# Fitting a nanobody to a loop and two helices of FlgN

How does a binder grip a site where oily side chains, acidic groups and exposed backbone lie side by side? The nonpolar groups favor burial, while the polar ones need new partners for any water they give up. A loop and its flanking helices in the flagellar protein FlgN, from Spirochaetota, pose this problem to a nanobody.

Target sequence: MKKVTEKSVGEFLEILREFLRLEESKTGLLTGKKFRELDRLCSREEKLIPRIIELEAEKNSFLESDILLSGRLADQLRDLETVRENLRLRIETNNRILDDYKKILDFYQLRSGGKIVYAKDGKQRLADRSIYEKKI

Starting nanobody: EVQLVESGGGLVQPGGSLRLSCAASGRTPSVHAMGWFRQAPGQEREFVALISRDGKKIDYSDSAKGRFTISRDNAKNTVYLQMNSLKPEDTGVYFCAARKSPRDIKQYWGQGTQVTVSS

This is the structural model for those sequences.
Amino acid sequence: MKKVTEKSVGEFLEILREFLRLEESKTGLLTGKKFRELDRLCSREEKLIPRIIELEAEKNSFLESDILLSGRLADQLRDLETVRENLRLRIETNNRILDDYKKILDFYQLRSGGKIVYAKDGKQRLADRSIYEKKI
Amino acid sequence: EVQLVESGGGLVQPGGSLRLSCAASGRTPSVHAMGWFRQAPGQEREFVALISRDGKKIDYSDSAKGRFTISRDNAKNTVYLQMNSLKPEDTGVYFCAARKSPRDIKQYWGQGTQVTVSS
Repeated sequence: MKKVTEKSVGEFLEILREFLRLEESKTGLLTGKKFRELDRLCSREEKLIPRIIELEAEKNSFLESDILLSGRLADQLRDLETVRENLRLRIETNNRILDDYKKILDFYQLRSGGKIVYAKDGKQRLADRSIYEKKI
Repeated sequence: EVQLVESGGGLVQPGGSLRLSCAASGRTPSVHAMGWFRQAPGQEREFVALISRDGKKIDYSDSAKGRFTISRDNAKNTVYLQMNSLKPEDTGVYFCAARKSPRDIKQYWGQGTQVTVSS
């Protein structure tokens, strides 16, 4: 049985905070229409996902046992939930921006007689929802 | 929405005994794991003992093993800590702790009861 410790929750916090920073940068890249930088950012997020999945499973298994938490571990887990909620809200914001861009592109295509004006590799990725939401 | 109230602390000589009680109350007082932590001045709160909801899983710290016995009465939502062969090192504030459900990270604490072991 893998043990959840102050160290392992600290690692989880660091990774989620890095993911949150990437999602915060994503908002700026979306509004600035910097599609190549957006592609690189999504690749960085993909590299974090396998470890996040592993750490989430370890945390859930630990909490399913009949255990009591030290004060410090309880505080760390509370911080973890705060970061997760902030991440969820940022992802939701970024998804709304992507949905709006999709609507604008569809409208522009209709007025342009169906011609795709910006249908290149980076724009197709704009229609994709966050990989965090899909994998986690 | 759960309140934990400890009792049974006091002053006792080395080798003596005390029985601590902790009752869970409030709107929904039923809890899962319950147990005890203690804190000496200037030190971090340390684990003493825990008991699962069904009473089948019981854990003790190394310092408590063989001297302390934890039990619970689910009809009263109460946990007990029988402390025998008390030592000056056992001196501190004893806090009751409880979790409401397995997946919830929220843990409830009592206000603490003082245990003093001195000649």

All interfaces here are predicted, and all changes in binding are computed rather than measured. Each round edits the working design, the best nanobody so far. Numbering is sequential along each chain, and FlgN residues are always marked as the target's.

## CDR3 and CDR2 around the target loop

Round 1 changes R to N at position 103 in CDR3, where arginine lies against target E64 and forms a salt bridge with it. Predicted binding is essentially unchanged, and the edit is not kept. Asparagine hardly reaches the glutamate, which suggests that the salt bridge brings little net benefit.

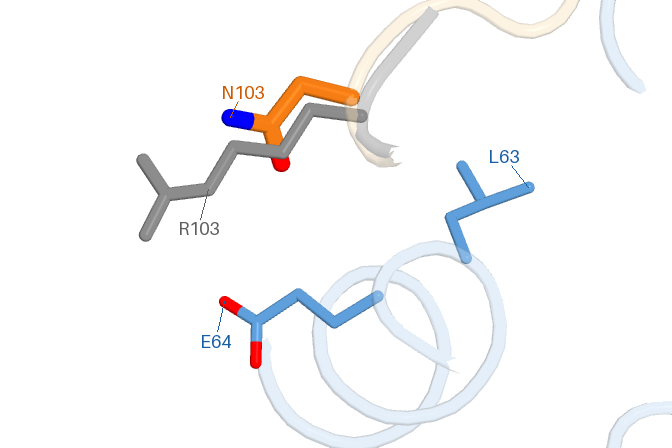
R to N at position 103 near target L63 and E64, with the old side chain gray, the new one orange and target residues blue. In every panel, a dashed line is a polar contact in that particular model; the text follows the consensus of the predictions, so the two can differ.

Round 2 combines L to I at position 50, R to K at position 99 and R to Y at position 103. L50 in CDR2 touches target I67 and L68. R99 in CDR3 touches both, plus target L63, and hydrogen-bonds to the target I67 backbone, while R103 pairs with target E64. Predicted affinity falls. No reliable pose emerges, so contacts cannot explain the loss.

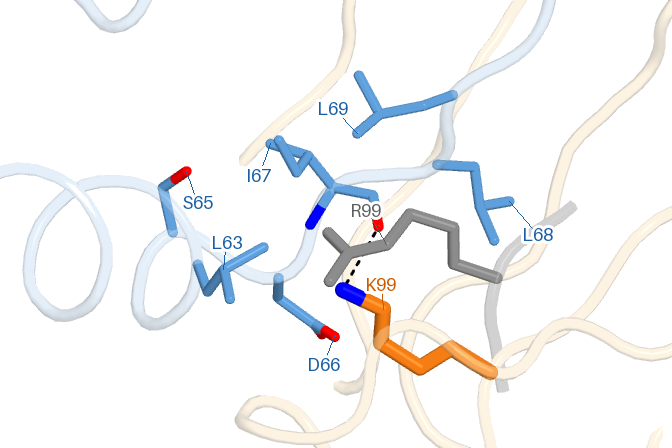
R to K at position 99, with target L63 and S65 through L69.

Round 3 tries L to F at position 50, over target I67 and L68. The edit is predicted to be neutral, so leucine stays. Phenylalanine covers the same pair, and A33 and R53 gain backbone hydrogen bonds with target D66. R99 and Q107 lose some packing, perhaps offsetting the gains.

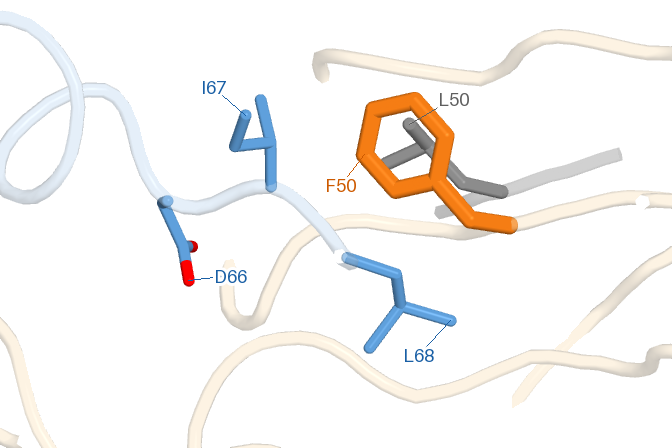
L to F at position 50, with target D66, I67 and L68.

Round 4 changes R to G at position 103, removing the side chain paired with target E64. Predicted affinity rises, and G103 enters the working design. Its backbone hydrogen-bonds to that of target L63, although R99 loses contact with target L68. Glycine's flexibility plausibly lets the two main chains meet comfortably.

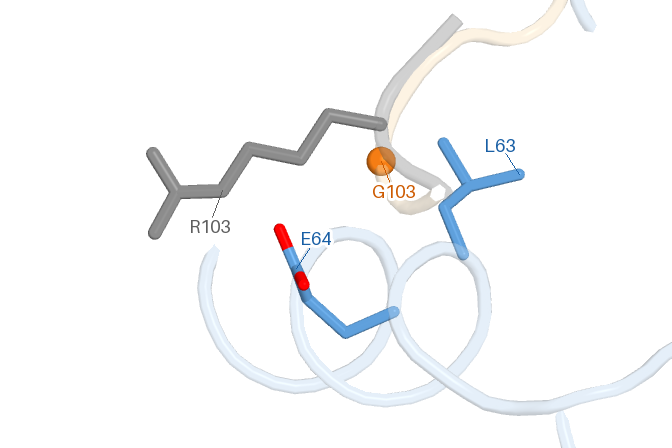
R to G at position 103, with target L63 and E64.

Round 5 makes three edits: S to R at position 52, I to P at position 105 and Q to N at position 107. S52 in CDR2 touches target D66. In CDR3, I105 rests on target L63, L77 and R78, while Q107 meets target L68 and L69, hydrogen-bonding to the latter's backbone. Predicted binding is greatly reduced, and no dependable pose is found. Proline may distort CDR3 and asparagine may be too short, but neither is tested alone.

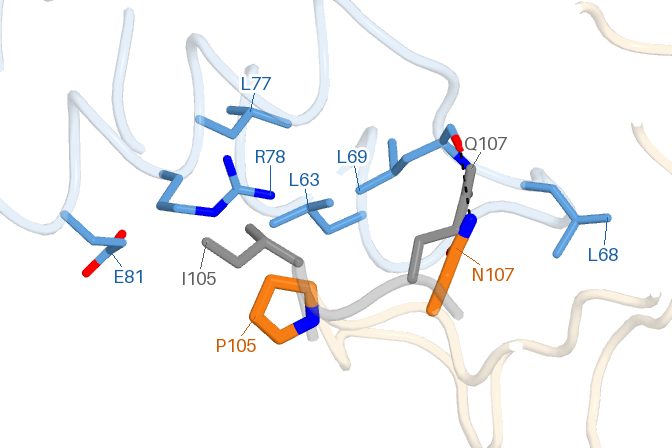
I to P at position 105 and Q to N at position 107, with target L63, L68, L69, L77, R78 and E81.

Round 6 changes G to V at position 103, whose backbone bonds to target L63. This is predicted to be strongly deleterious. The variant cannot be placed with confidence, but branched valine may restrict a loop already stiffened by P102.

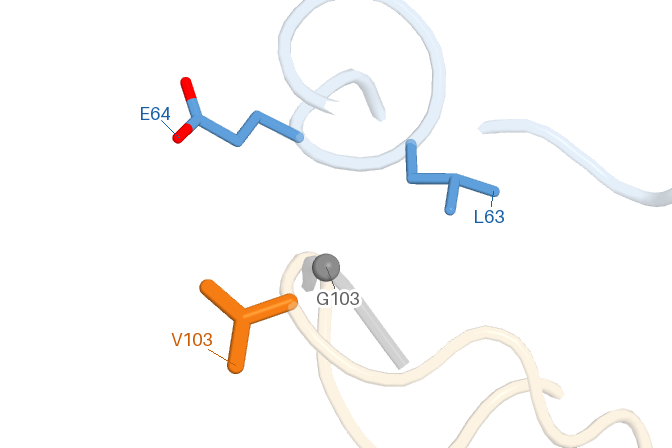
G to V at position 103, with target L63 and E64.

## The edges of the interface

Round 7 changes M to Y at position 34, a CDR1 residue that only grazes target L68. The variant underperforms in silico. Tyrosine is equally peripheral, and L50 and R99 even gain contacts, so the interface offers no clear explanation.

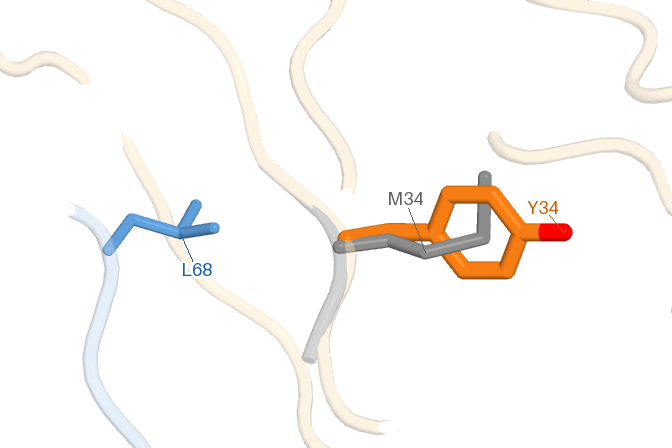
M to Y at position 34, with target L68.

Round 8 brings together R to N at position 53, G to K at position 103 and D to L at position 104. R53 in CDR2 skims target D66, G103 bonds to the target L63 backbone, and D104 brushes that same leucine. Predicted affinity falls sharply. With no trustworthy pose and three simultaneous edits, the cause remains open.

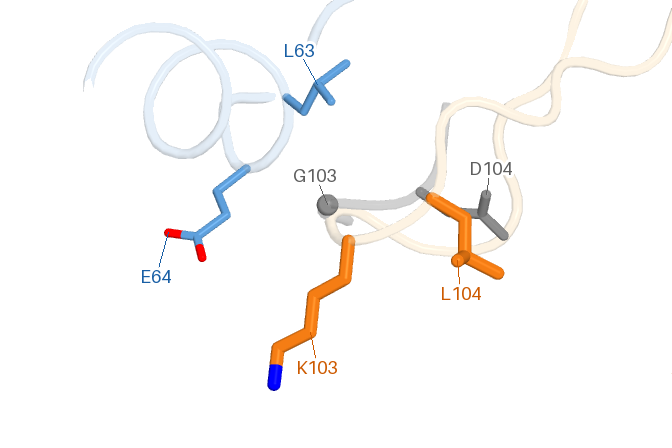
G to K at position 103 and D to L at position 104, with target L63 and E64.

Round 9 isolates S to R at position 52, beside target D66. The edit is predicted to impair binding. Arginine does form a salt bridge with the aspartate, while R99 shifts its packing from target I67 to L68. The ion pair may not repay the cost of desolvating and ordering a long side chain.

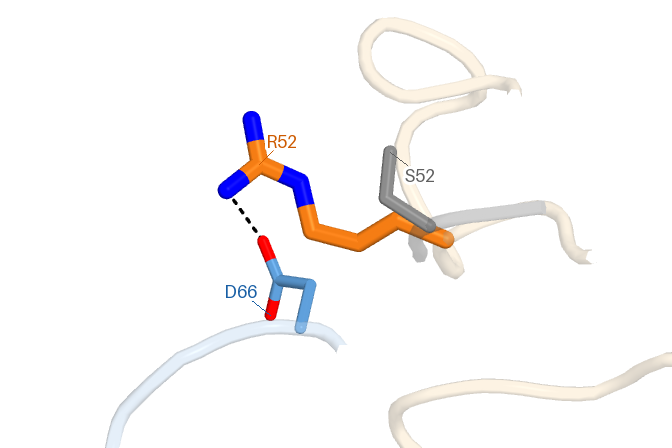
S to R at position 52, with target D66.

Round 10 changes D to S at position 104, which has only marginal contact with target L63. Predicted binding is improved, and S104 is carried forward. Serine stays on the margin, but R99 regains target L68. Removing a negative charge near an acidic stretch of the target may help, as may a subtle change in loop shape.

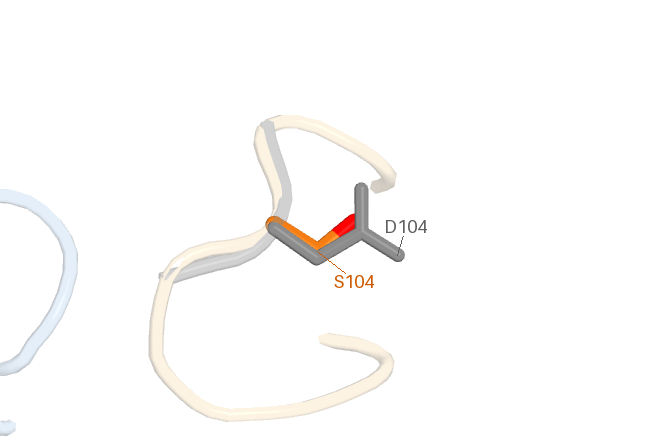
D to S at position 104, with no target residue close enough to draw.

## CDR3 where helix meets loop

Round 11 combines R to A at position 99, G to I at position 103 and I to V at position 105. R99 now hydrogen-bonds to the backbone of target L63 and I67 and lies against target I67 and L68. G103 bonds to target L63, and I105 spans target L63, L77, R78 and E81. The combination underperforms badly in silico and yields no convincing pose. Alanine cannot supply arginine's hydrogen bonds, though any of the edits could contribute.

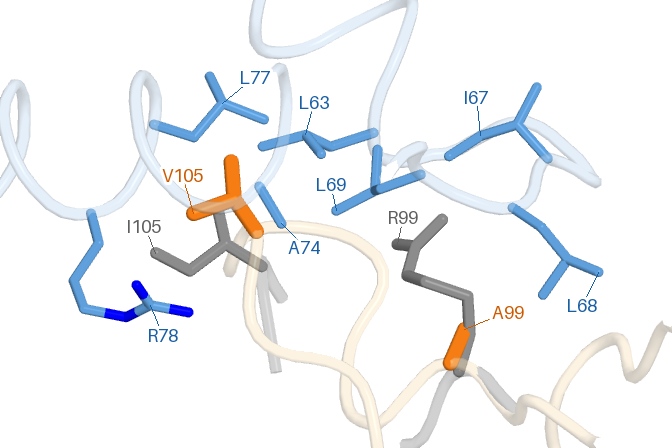
R to A at position 99 and I to V at position 105, laid onto the earlier design's pose, with target residues including L63, I67, L68 and L77.

Round 12 tries G to F at position 103, the backbone partner of target L63. Predicted affinity falls steeply. Phenylalanine leans on target E64, but the backbone bond disappears, as does one from K57 in CDR2 to the target D66 backbone. The bulky ring probably disturbs the close approach.

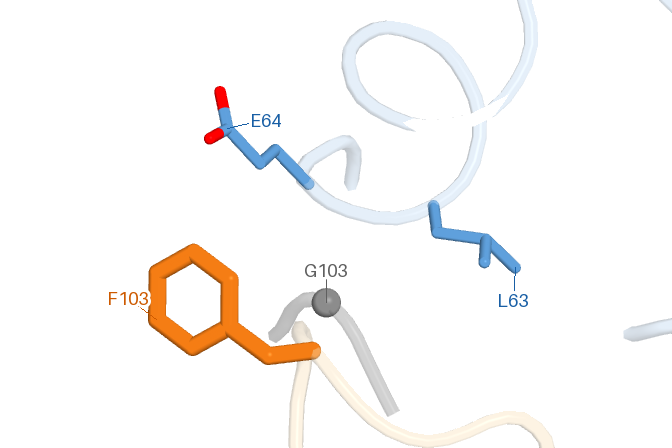
G to F at position 103, with target L63 and E64.

Round 13 changes G to L at position 103, again opposite target L63. The edit is predicted to be deleterious. Leucine retains the backbone bond and adds packing against target N60 and E64, so contacts alone do not explain the result. Strain in the loop is one possibility.

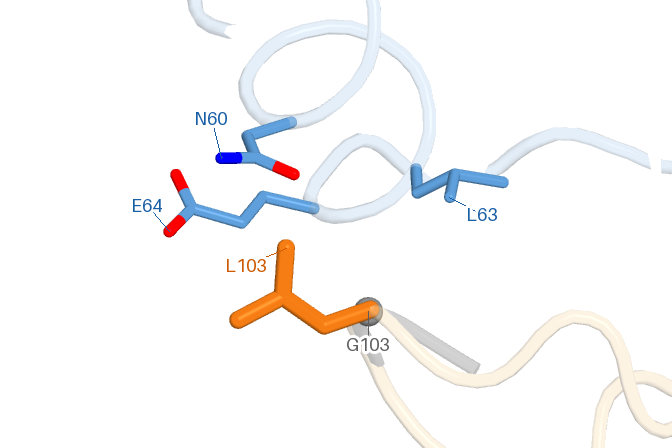
G to L at position 103, with target N60, L63 and E64.

Round 14 joins S to G at position 52, K to G at position 57 and R to K at position 99. S52 touches target D66, K57 bonds to that residue's backbone, and R99 engages target L63, I67 and L68. Predicted binding is reduced. Both glycines nearly lose touch with target D66, while lysine bonds to the backbone of target L63 and S65 without arginine's packing. Either loss could matter.

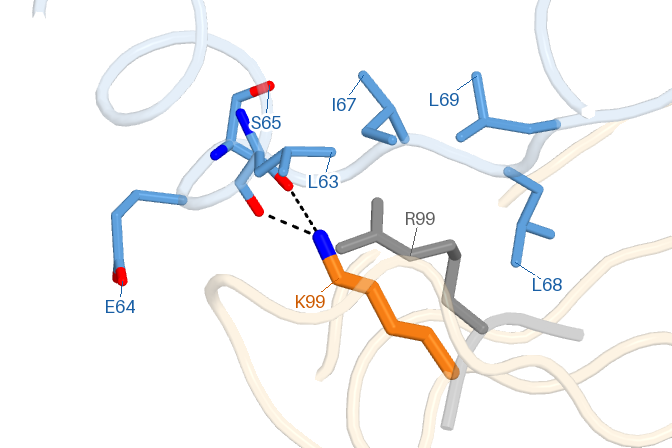
R to K at position 99, with target L63 through S65 and I67 through L69.

Round 15 combines R to K at position 99, P to G at position 102 and G to V at position 103. R99 engages target L63, I67 and L68, P102 rests on target E64, and G103 bonds to target L63. The variant outperforms the working design in silico, and all three edits are kept.

K99 bonds to the target L63 backbone and touches target I67. G102 makes little contact, V103 settles against target N60 and E64, and framework F37 loses target L69. Valine alone is strongly disfavored in round 6, so context matters. Glycine at 102 may supply the flexibility that valine needs, but K99 and S104 also differ from that round, and no single edit can take the credit.

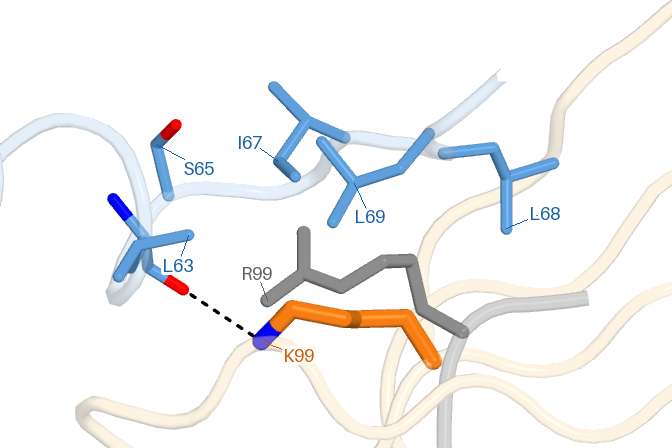
R to K at position 99, with target L63, S65, I67, L68 and L69.

Round 16 changes P to S at position 29, S to I at position 30 and K to R at position 99. The two CDR1 residues have no persistent target contact, while K99 meets target L63 and I67. The set is predicted to impair binding severely. Positions 29 and 30 still lack lasting contact, and arginine bonds to the backbone of target L63, S65 and I67 with broader packing. These richer contacts do not explain the decline, which might reflect altered CDR1 shape or a poorer fit of arginine in the remodelled CDR3.

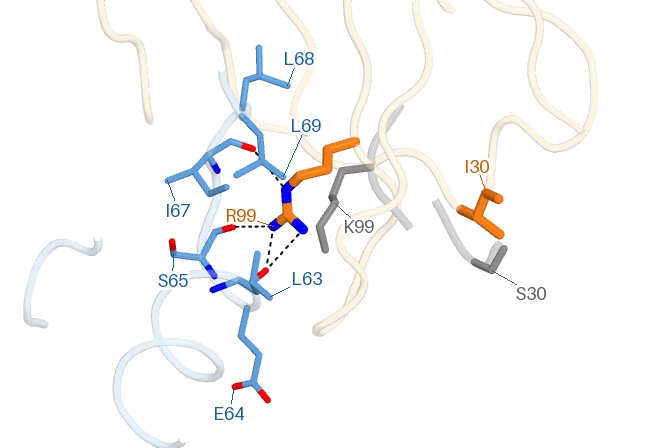
K to R at position 99 and S to I at position 30, with target L63 through S65 and I67 through L69.

## The whole interface

The best design comes from round 15 and differs from the start by K99, G102, V103 and S104. Its predicted binding is greatly improved over the starting nanobody, and its interface is modelled with moderate confidence.

Final nanobody: EVQLVESGGGLVQPGGSLRLSCAASGRTPSVHAMGWFRQAPGQEREFVALISRDGKKIDYSDSAKGRFTISRDNAKNTVYLQMNSLKPEDTGVYFCAAKKSGVSIKQYWGQGTQVTVSS

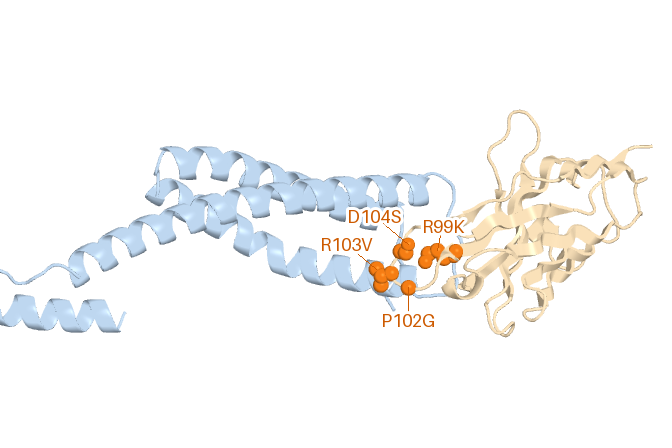
The final complex, with the target pale blue, the binder pale orange and side chains that differ from the start as orange spheres.

The predictions favor a binder that combines nonpolar cover with hydrogen bonds to the target's backbone. Hydrophobic F37 and L50 cover target L68 and its neighbors, with phenylalanine also tolerated at 50, and I105 bridges the helices. Long donors at K57, K99 and Q107 reach the backbone of target D66, L63 and L69, respectively. Apart from position 50, these roles rest on modelled contacts rather than isolated edits.

Serine is preferred over arginine at 52 and over aspartate at 104. The CDR3 tip fares best with a glycine, either at 103 or at 102 alongside V103 and K99. The predictions discourage valine, leucine or phenylalanine directly after P102, tyrosine at 34, and reliance on salt bridges to target E64 or D66.